Designing a nanobody against a dinitrogenase iron-molybdenum cofactor protein

The target is a dinitrogenase iron-molybdenum cofactor protein from Eubacteriales, possibly a single domain of it: MKVAVPSEGSNICTHFGHCESFTIAEVEDGKVLNKKVLDAPPHEPGLLPRLLAGEGVNVVIAGGMGSRAQDLFAQQNIKVISGASGPIDDALVAFIKGILKTGPNVCDH

The starting nanobody, numbered sequentially along its chain, is: QVQLQESGGGLVQAGGSLRVSCAASGRGISLFVMAWFRQAPGKEREFLAAMGYVGGTEYGDSVRGRFTISRDYAKNSVDLQLDGLRPEDTAVYYCAASDNYQLTRPEEEYDYWGQGTQVTVSS

Structure prediction before any mutation:
Amino acid sequence: MKVAVPSEGSNICTHFGHCESFTIAEVEDGKVLNKKVLDAPPHEPGLLPRLLAGEGVNVVIAGGMGSRAQDLFAQQNIKVISGASGPIDDALVAFIKGILKTGPNVCDH
Amino acid sequence: QVQLQESGGGLVQAGGSLRVSCAASGRGISLFVMAWFRQAPGKEREFLAAMGYVGGTEYGDSVRGRFTISRDYAKNSVDLQLDGLRPEDTAVYYCAASDNYQLTRPEEEYDYWGQGTQVTVSS
């Protein structure tokens, strides 16, 4: 499966709507097979969910994400895990092991 | 909504092996934590094994090393291989699924259940 992580450098982006890039990791059999980084697309409603769906993404691991954005991902059959923080690689390993911990969703003002 | 249906139960001699299978319909299983439980007459339901989205596994202490959980994404199914069977393994075996991504043992954390398949181990 493919997992997308909104990224700031090597860390999970704290605000989904303002991240600089997205890391797409292909994961299988308890391993990360490969990773690639895509620049964040222009801010347009539904654009990012459609772009990630076109990449074959199944899951997004994000820091904060508003409910409208989560609905747009759900329309593309993409599961959102919100409230994640810290290094991208640690989150991917924890997700693969089924032990990823999350805090409260801090998005929406 | 996902619907779960177990199969592959039956009668087997002690020391034998059996493979039980859980077919899912309505939704794909790739975004579920899938688990197997069993319940012998007069006993509480016992956790056997769980598998996360991408291969993380957890086993109950009584079955570690004898039972193996696996997924077949093409068949949309989760299997439990039962090896070294003993008469005390006689039970109804249940498949369960959770929307959560974390591996978990308590049965109350699982939202979807099959009707079960009977496994009987003769001495």
């Amino acid at each position: 499966m493919k997992v997308a992580v909104p990224s700031e450098g090597s860390n999970i982006c704290t605000h989904f709507g303002h991240c600089e890039s997205f890391t797409i990791a292909e994961v299988e059999d308890g391993k990360v097979l490969n990773k690639k980084v895509l620049d964040a697309p222009p801010h347009e409603p539904g654009l990012l969910p459609r772009l990630l769906a076109g990449e074959g993404v199944n899951v997004v691991i994000a820091g904060g994400m508003g409910s409208r954005a989560q609905d747009l991902f759900a329309q593309q059959n993409i599961k959102v895990i919100s409230g994640a923080s810290g290094p991208i690689d640690d989150a991917l390993v924890a997700f693969i092991k089924g032990i990823l911990k999350t805090g409260p969703n801090v998005c929406d003002h | 909504q996902v619907q779960l249906q177990e199969s592959g139960g039956g009668l087997v001699q002690a020391g034998g092996s059996l493979r039980v299978s859980c077919a899912a319909s309505g939704r794909g299983i790739s975004l579920f934590v899938m688990a197997w439980f069993r319940q012998a007459p007069g006993k509480e339901r016992e956790f056997l094994a769980a598998m996360g989205y991408v291969g993380g596994t957890e086993y109950g202490d009584s079955v570690r090393g004898r039972f193996t959980i696996s997924r077949d994404y093409a068949k949309n199914s989760v299997d439990l291989q039962l090896d070294g069977l003993r008469p005390e393994d006689t039970a109804v075996y249940y498949c369960a699924a959770s929307d959560n991504y974390q591996l978990t043992r308590p049965e109350e954390e699982y939202d979807y259940w099959g009707q079960g398949t009977q496994v009987t181990v003769s001495s």

Every structure and every effect on binding described here is computed, not measured.

Does L31→R, in the binder's CDR1, raise, lower or preserve binding? It lowers predicted binding. Neither the starting design nor this variant settles into a dependable position on the target, so there are no contacts to explain why. The starting design remains the template, the best design so far and the one on which each variant is built.

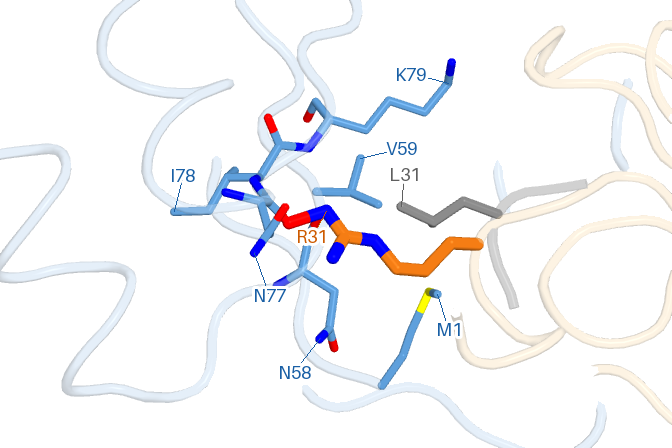
L31→R near target M1, N77, I78 and K79, with the old side chain gray, the new one orange and target residues blue. Only one of the repeated predictions is pictured each time, with dashes for its possible hydrogen bonds; a bond that most other predictions lack is treated as absent in the text.

Can L31→F + G56→A out-bind the template? No, it is predicted to fall short. Enlarging a hydrophobic side chain in CDR1 and adding a methyl group in CDR2 still leaves the binding position uncertain, and we cannot tell which change is responsible.

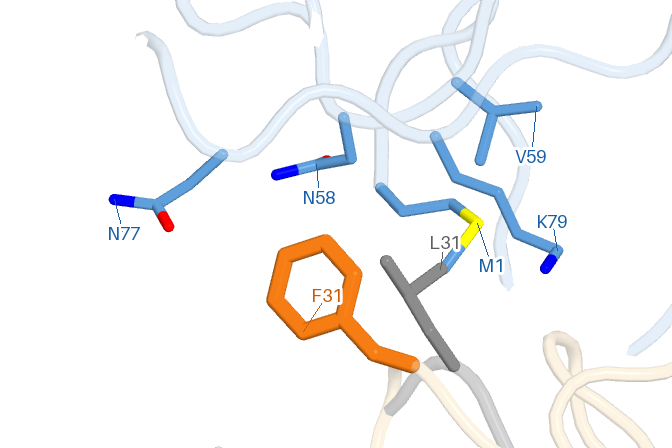
L31→F near target M1, V59, N77 and K79.

Suppose Y101→H were present in CDR3. Would the nanobody become a poorer binder? No, a better one by prediction, and a definite pose now emerges. The histidine lies against target I81 and hydrogen-bonds to the backbone of target L100. Its compact ring offers both a flat face and polar nitrogens, which may suit a spot where a hydrophobic side chain adjoins exposed backbone. H101 joins the template.

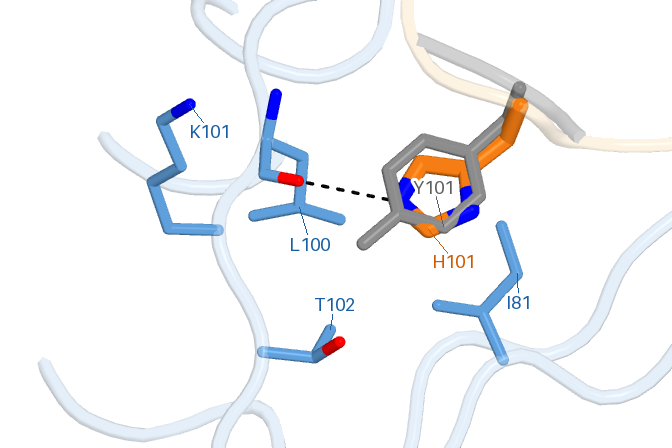
Y101→H with target I81, L100, K101 and T102.

Does D99→N, also in CDR3, weaken the binder's hold? No, the modelled hold becomes firmer. Binder residue 99 makes the same backbone hydrogen bond to target K79 before and after, while binder V54 loses touch with target F95. The change removes a negative charge at almost constant size, but the contacts do not explain the gain. N99 is carried forward.

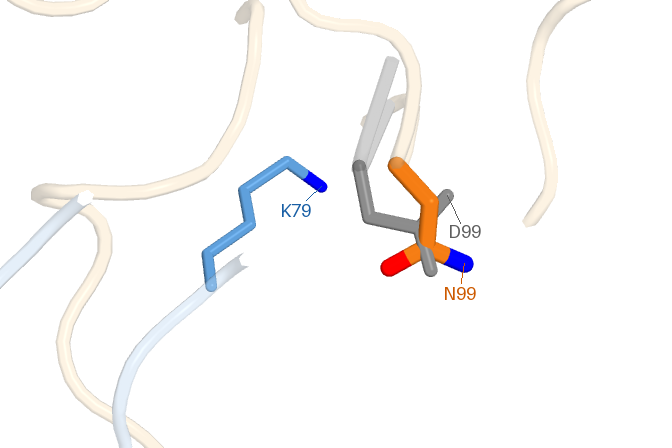
D99→N beside target K79.

What is the verdict on V54→A, in CDR2? Detrimental, the prediction says. The valine touches target M1, V27, E28 and I96, and its backbone hydrogen-bonds to that of target G30. Alanine keeps the bond but reaches only I96, and binder L31 also parts from target M1. In this template, valine's branches probably fill space that a methyl group leaves empty.

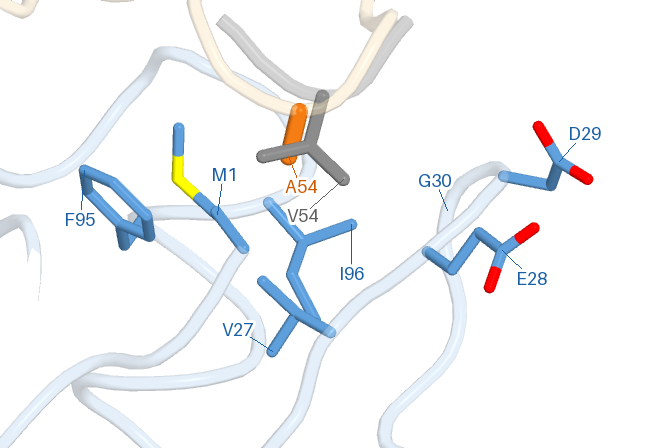
V54→A among target M1, V27, E28, G30 and I96.

Compared with the template, does L31→D + Y53→L + H101→D improve binding? No, predicted binding declines sharply, and the pose becomes unreliable. In the template, binder L31 rests on target M1, Y53 lies against target K79 and F95 and hydrogen-bonds to K79, and H101 meets target I81 and L100. Putting charged aspartates at largely nonpolar contacts is plausibly costly, although no single change can be blamed.

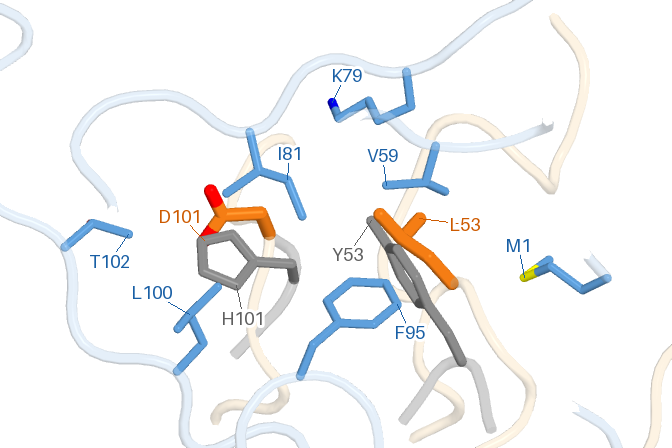
Y53→L and H101→D with target K79, I81, F95 and L100.

Does Y53→E raise, lower or preserve binding? It greatly lowers predicted binding, leaving no trustworthy pose. Glutamate might seem a natural partner for target K79, but the tyrosine does more than hydrogen-bond to that lysine: it also presses against it and against target F95. Nonpolar surface seems to matter more here than an opposite charge.

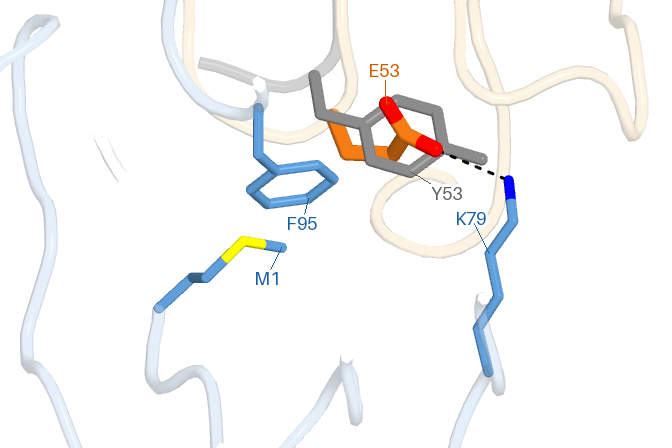
Y53→E near target M1, K79 and F95.

Can G56→A + Q102→R out-bind the template? Yes, it is predicted to. Binder G56 only grazes target I96 and K97, whereas alanine settles against K97. In CDR3, arginine keeps the glutamine's contact with target L100 but gives up its hydrogen bond to that residue's backbone. Binder L31, H101 and L103 lose contact with target M1, L100 and G98, respectively. The new methyl contact may help, but we cannot divide the credit. Both changes enter the template.

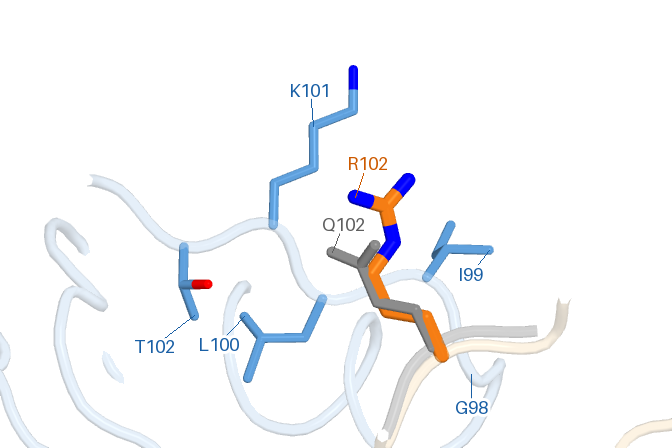
Q102→R with target G98, I99, L100 and K101.

Suppose G28→P + Y53→L were present. Would this be a poorer binder? Yes, a poorer one by prediction. Binder position 28, in CDR1, makes no lasting contact as either residue. Leucine at 53 still lies on target K79 and F95, but lacks the tyrosine's hydrogen bond to K79 and its reach to target M1. Binder V54 also loses its backbone bond to target G30. These losses may outweigh a new backbone bond from binder L31 to K79 and the return of binder H101 to target L100.

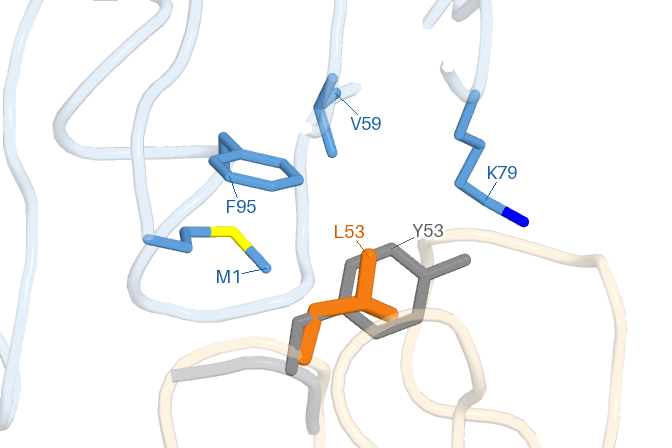
Y53→L with target M1, V59, K79 and F95.

Does V54→A + N100→G weaken the hold? Yes, the computed hold is much reduced. Binder V54 now touches target V27, E28, F95 and I96. Alanine retains only I96 of these, although its backbone bonds to target D29 as well as G30, and binder H101 regains target L100. Binder position 100 only brushes target K79 either way. Lost packing could be the cause, and so could a CDR3 loosened by glycine.

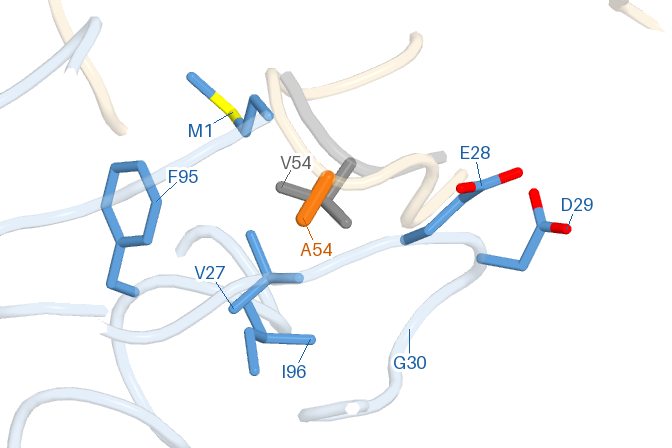
V54→A with target V27, E28, D29, G30, F95 and I96.

And the verdict on A56→F? Strongly detrimental in the prediction. Phenylalanine touches target I96 in addition to the K97 that alanine meets, but binder V54 comes away from target E28. The large ring may nudge CDR2 out of place, so touching more of the target need not mean fitting it better.

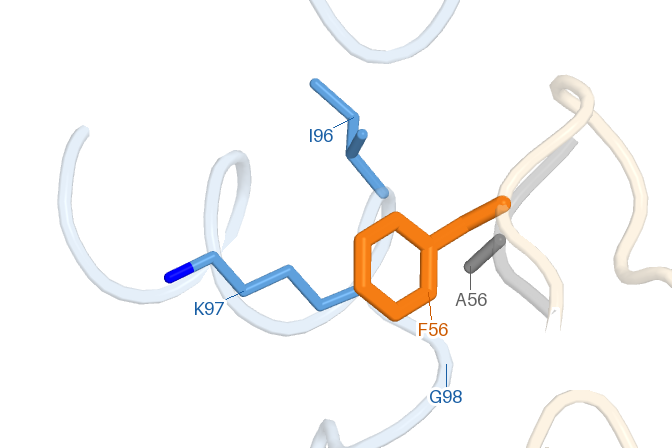
A56→F beside target I96, K97 and G98.

Does V54→A alone improve binding over the present template? No, predicted binding declines steeply. Alanine keeps target I96 but loses V27, E28, F95 and the backbone bond to G30, while binder H101 picks up target L100. So N100→G is not needed for a large drop. With the loops as they stand, valine's bulk appears to hold CDR2 against the target.

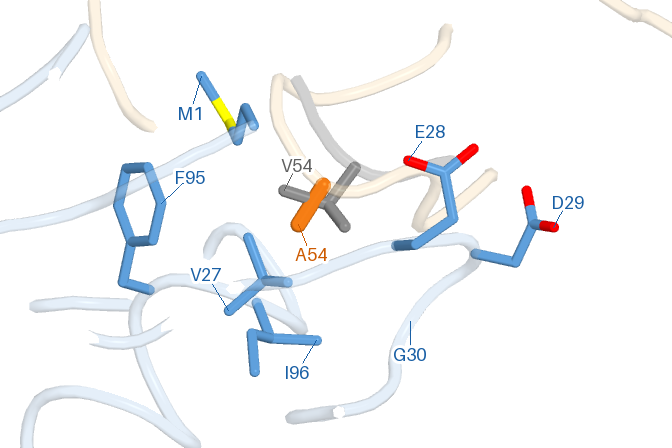
V54→A near target V27, E28, G30, F95 and I96.

Does Y53→L + G55→N + R102→Q raise, lower or preserve binding? It lowers it, as modelled. Binder N55 gains a hydrogen bond to target D29, Q102 restores the bond to the backbone of target L100, and L31 and H101 again engage target K79 and L100, respectively. But L53 gives up target M1 and the hydrogen bond to K79, and binder V54 loses its bond to target G30. The same losses accompanied G28→P + Y53→L, which hints that leucine at 53 sits poorly beside valine at 54.

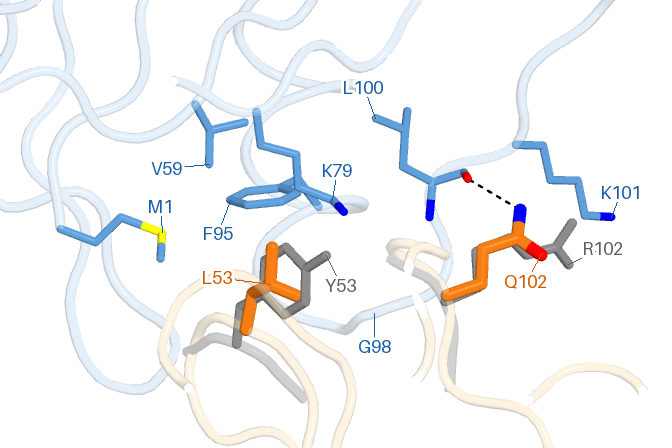
Y53→L and R102→Q with target M1, K79, F95 and L100.

Can V54→P out-bind the template? No, it is predicted to fall far short, with no dependable pose. Proline is close to valine in size, but it has no backbone NH and restricts the bend of the loop. That could disrupt both the backbone bond to target G30 and the fit against target V27, E28, F95 and I96.

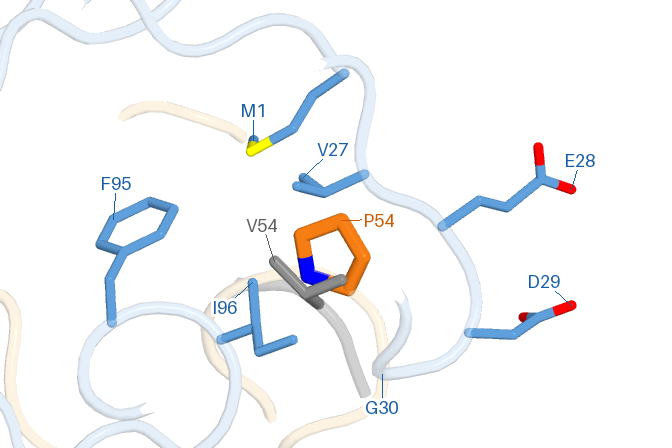
V54→P near target V27, E28, G30, F95 and I96.

Suppose Y53→W + H101→L + R102→D were present. Would the binder be poorer? Yes, far poorer by prediction, and its position becomes uncertain. Tryptophan may crowd the space beside target K79 and F95, leucine's side chain cannot make histidine's hydrogen bond to target L100, and aspartate lacks the long chain that arginine can lay against L100. Any of these could contribute.

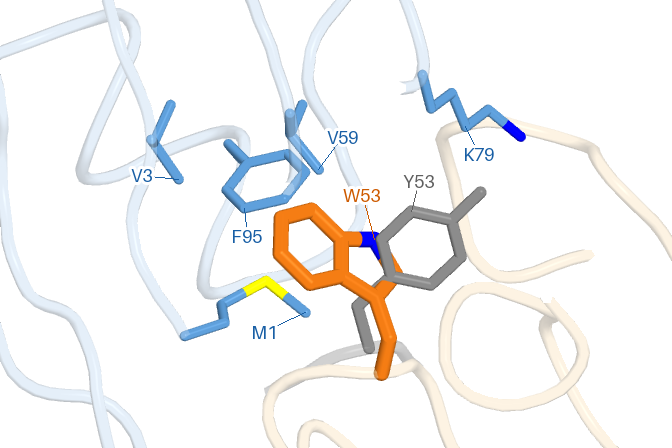
Y53→W near target M1, K79 and F95, with the variant superimposed on the template's pose.

Does G28→P + Y53→L + V54→A weaken the hold? No, the predicted hold becomes firmer. Binder L53 keeps its packing on target K79 and F95, and A54 rests on F95 and I96, while the contacts with target M1, V27, E28 and G30 and the tyrosine's hydrogen bond are given up. In exchange, CDR1 engages. Binder P28 and L31 lie against target N77, R27 hydrogen-bonds to it, and L31 makes a backbone bond to K79.

Recall that G28→P + Y53→L loses on this same template, as does V54→A alone. Perhaps shrinking both CDR2 side chains lets the binder shift far enough for a proline-stiffened CDR1 to reach the target. All three changes are kept.

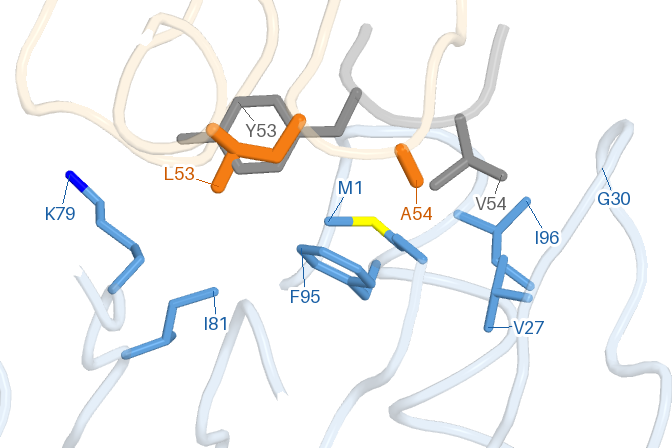
V54→A and Y53→L with target K79, I81, F95 and I96.

This variant is the best overall, with a confidently modelled interface and far better predicted binding than the start. It carries G28→P + Y53→L + V54→A + G56→A + D99→N + Y101→H + Q102→R, and its sequence is: QVQLQESGGGLVQAGGSLRVSCAASGRPISLFVMAWFRQAPGKEREFLAAMGLAGATEYGDSVRGRFTISRDYAKNSVDLQLDGLRPEDTAVYYCAASNNHRLTRPEEEYDYWGQGTQVTVSS

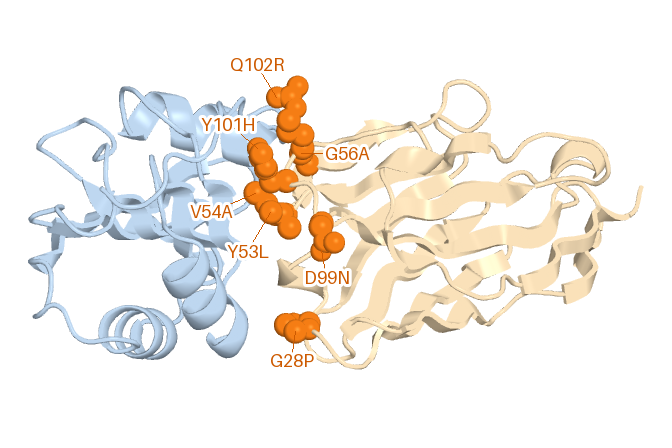
The whole final complex, with the target pale blue, the binder pale orange and the side chains that differ from the start as orange spheres.

What, then, does this target want from a binder? The predictions favor a grip centered on its strand at K79 and I81, its helix at F95 to K97, and the loop that follows. In CDR1, they favor R27 hydrogen-bonding to target N77 and the backbone of A74, P28 against N77, and a leucine at 31 lying along target N77, I78 and K79. Binder L31 and N99 both bond to K79 through their backbones, and neutral asparagine is preferred to aspartate at 99.

In CDR2, they favor nonpolar surface against the target's helix, with sizes chosen together: tyrosine at 53 with valine at 54 or, better, leucine with alanine when proline is at 28. Position 56 suits a small side chain such as alanine. In CDR3, they favor histidine at 101, touching target I81, L100 and T102 and bonding to the backbone of L100. Beside it, binder R102 lies along target I99 and L100, and binder L103 pairs its backbone with target G98.

The predictions argue against glutamate at binder position 53, proline at 54, a bulky ring at 56, and shrinking 54 on its own. Aspartate at 31, 101 or 102 is also suspect, though it appears only alongside other changes.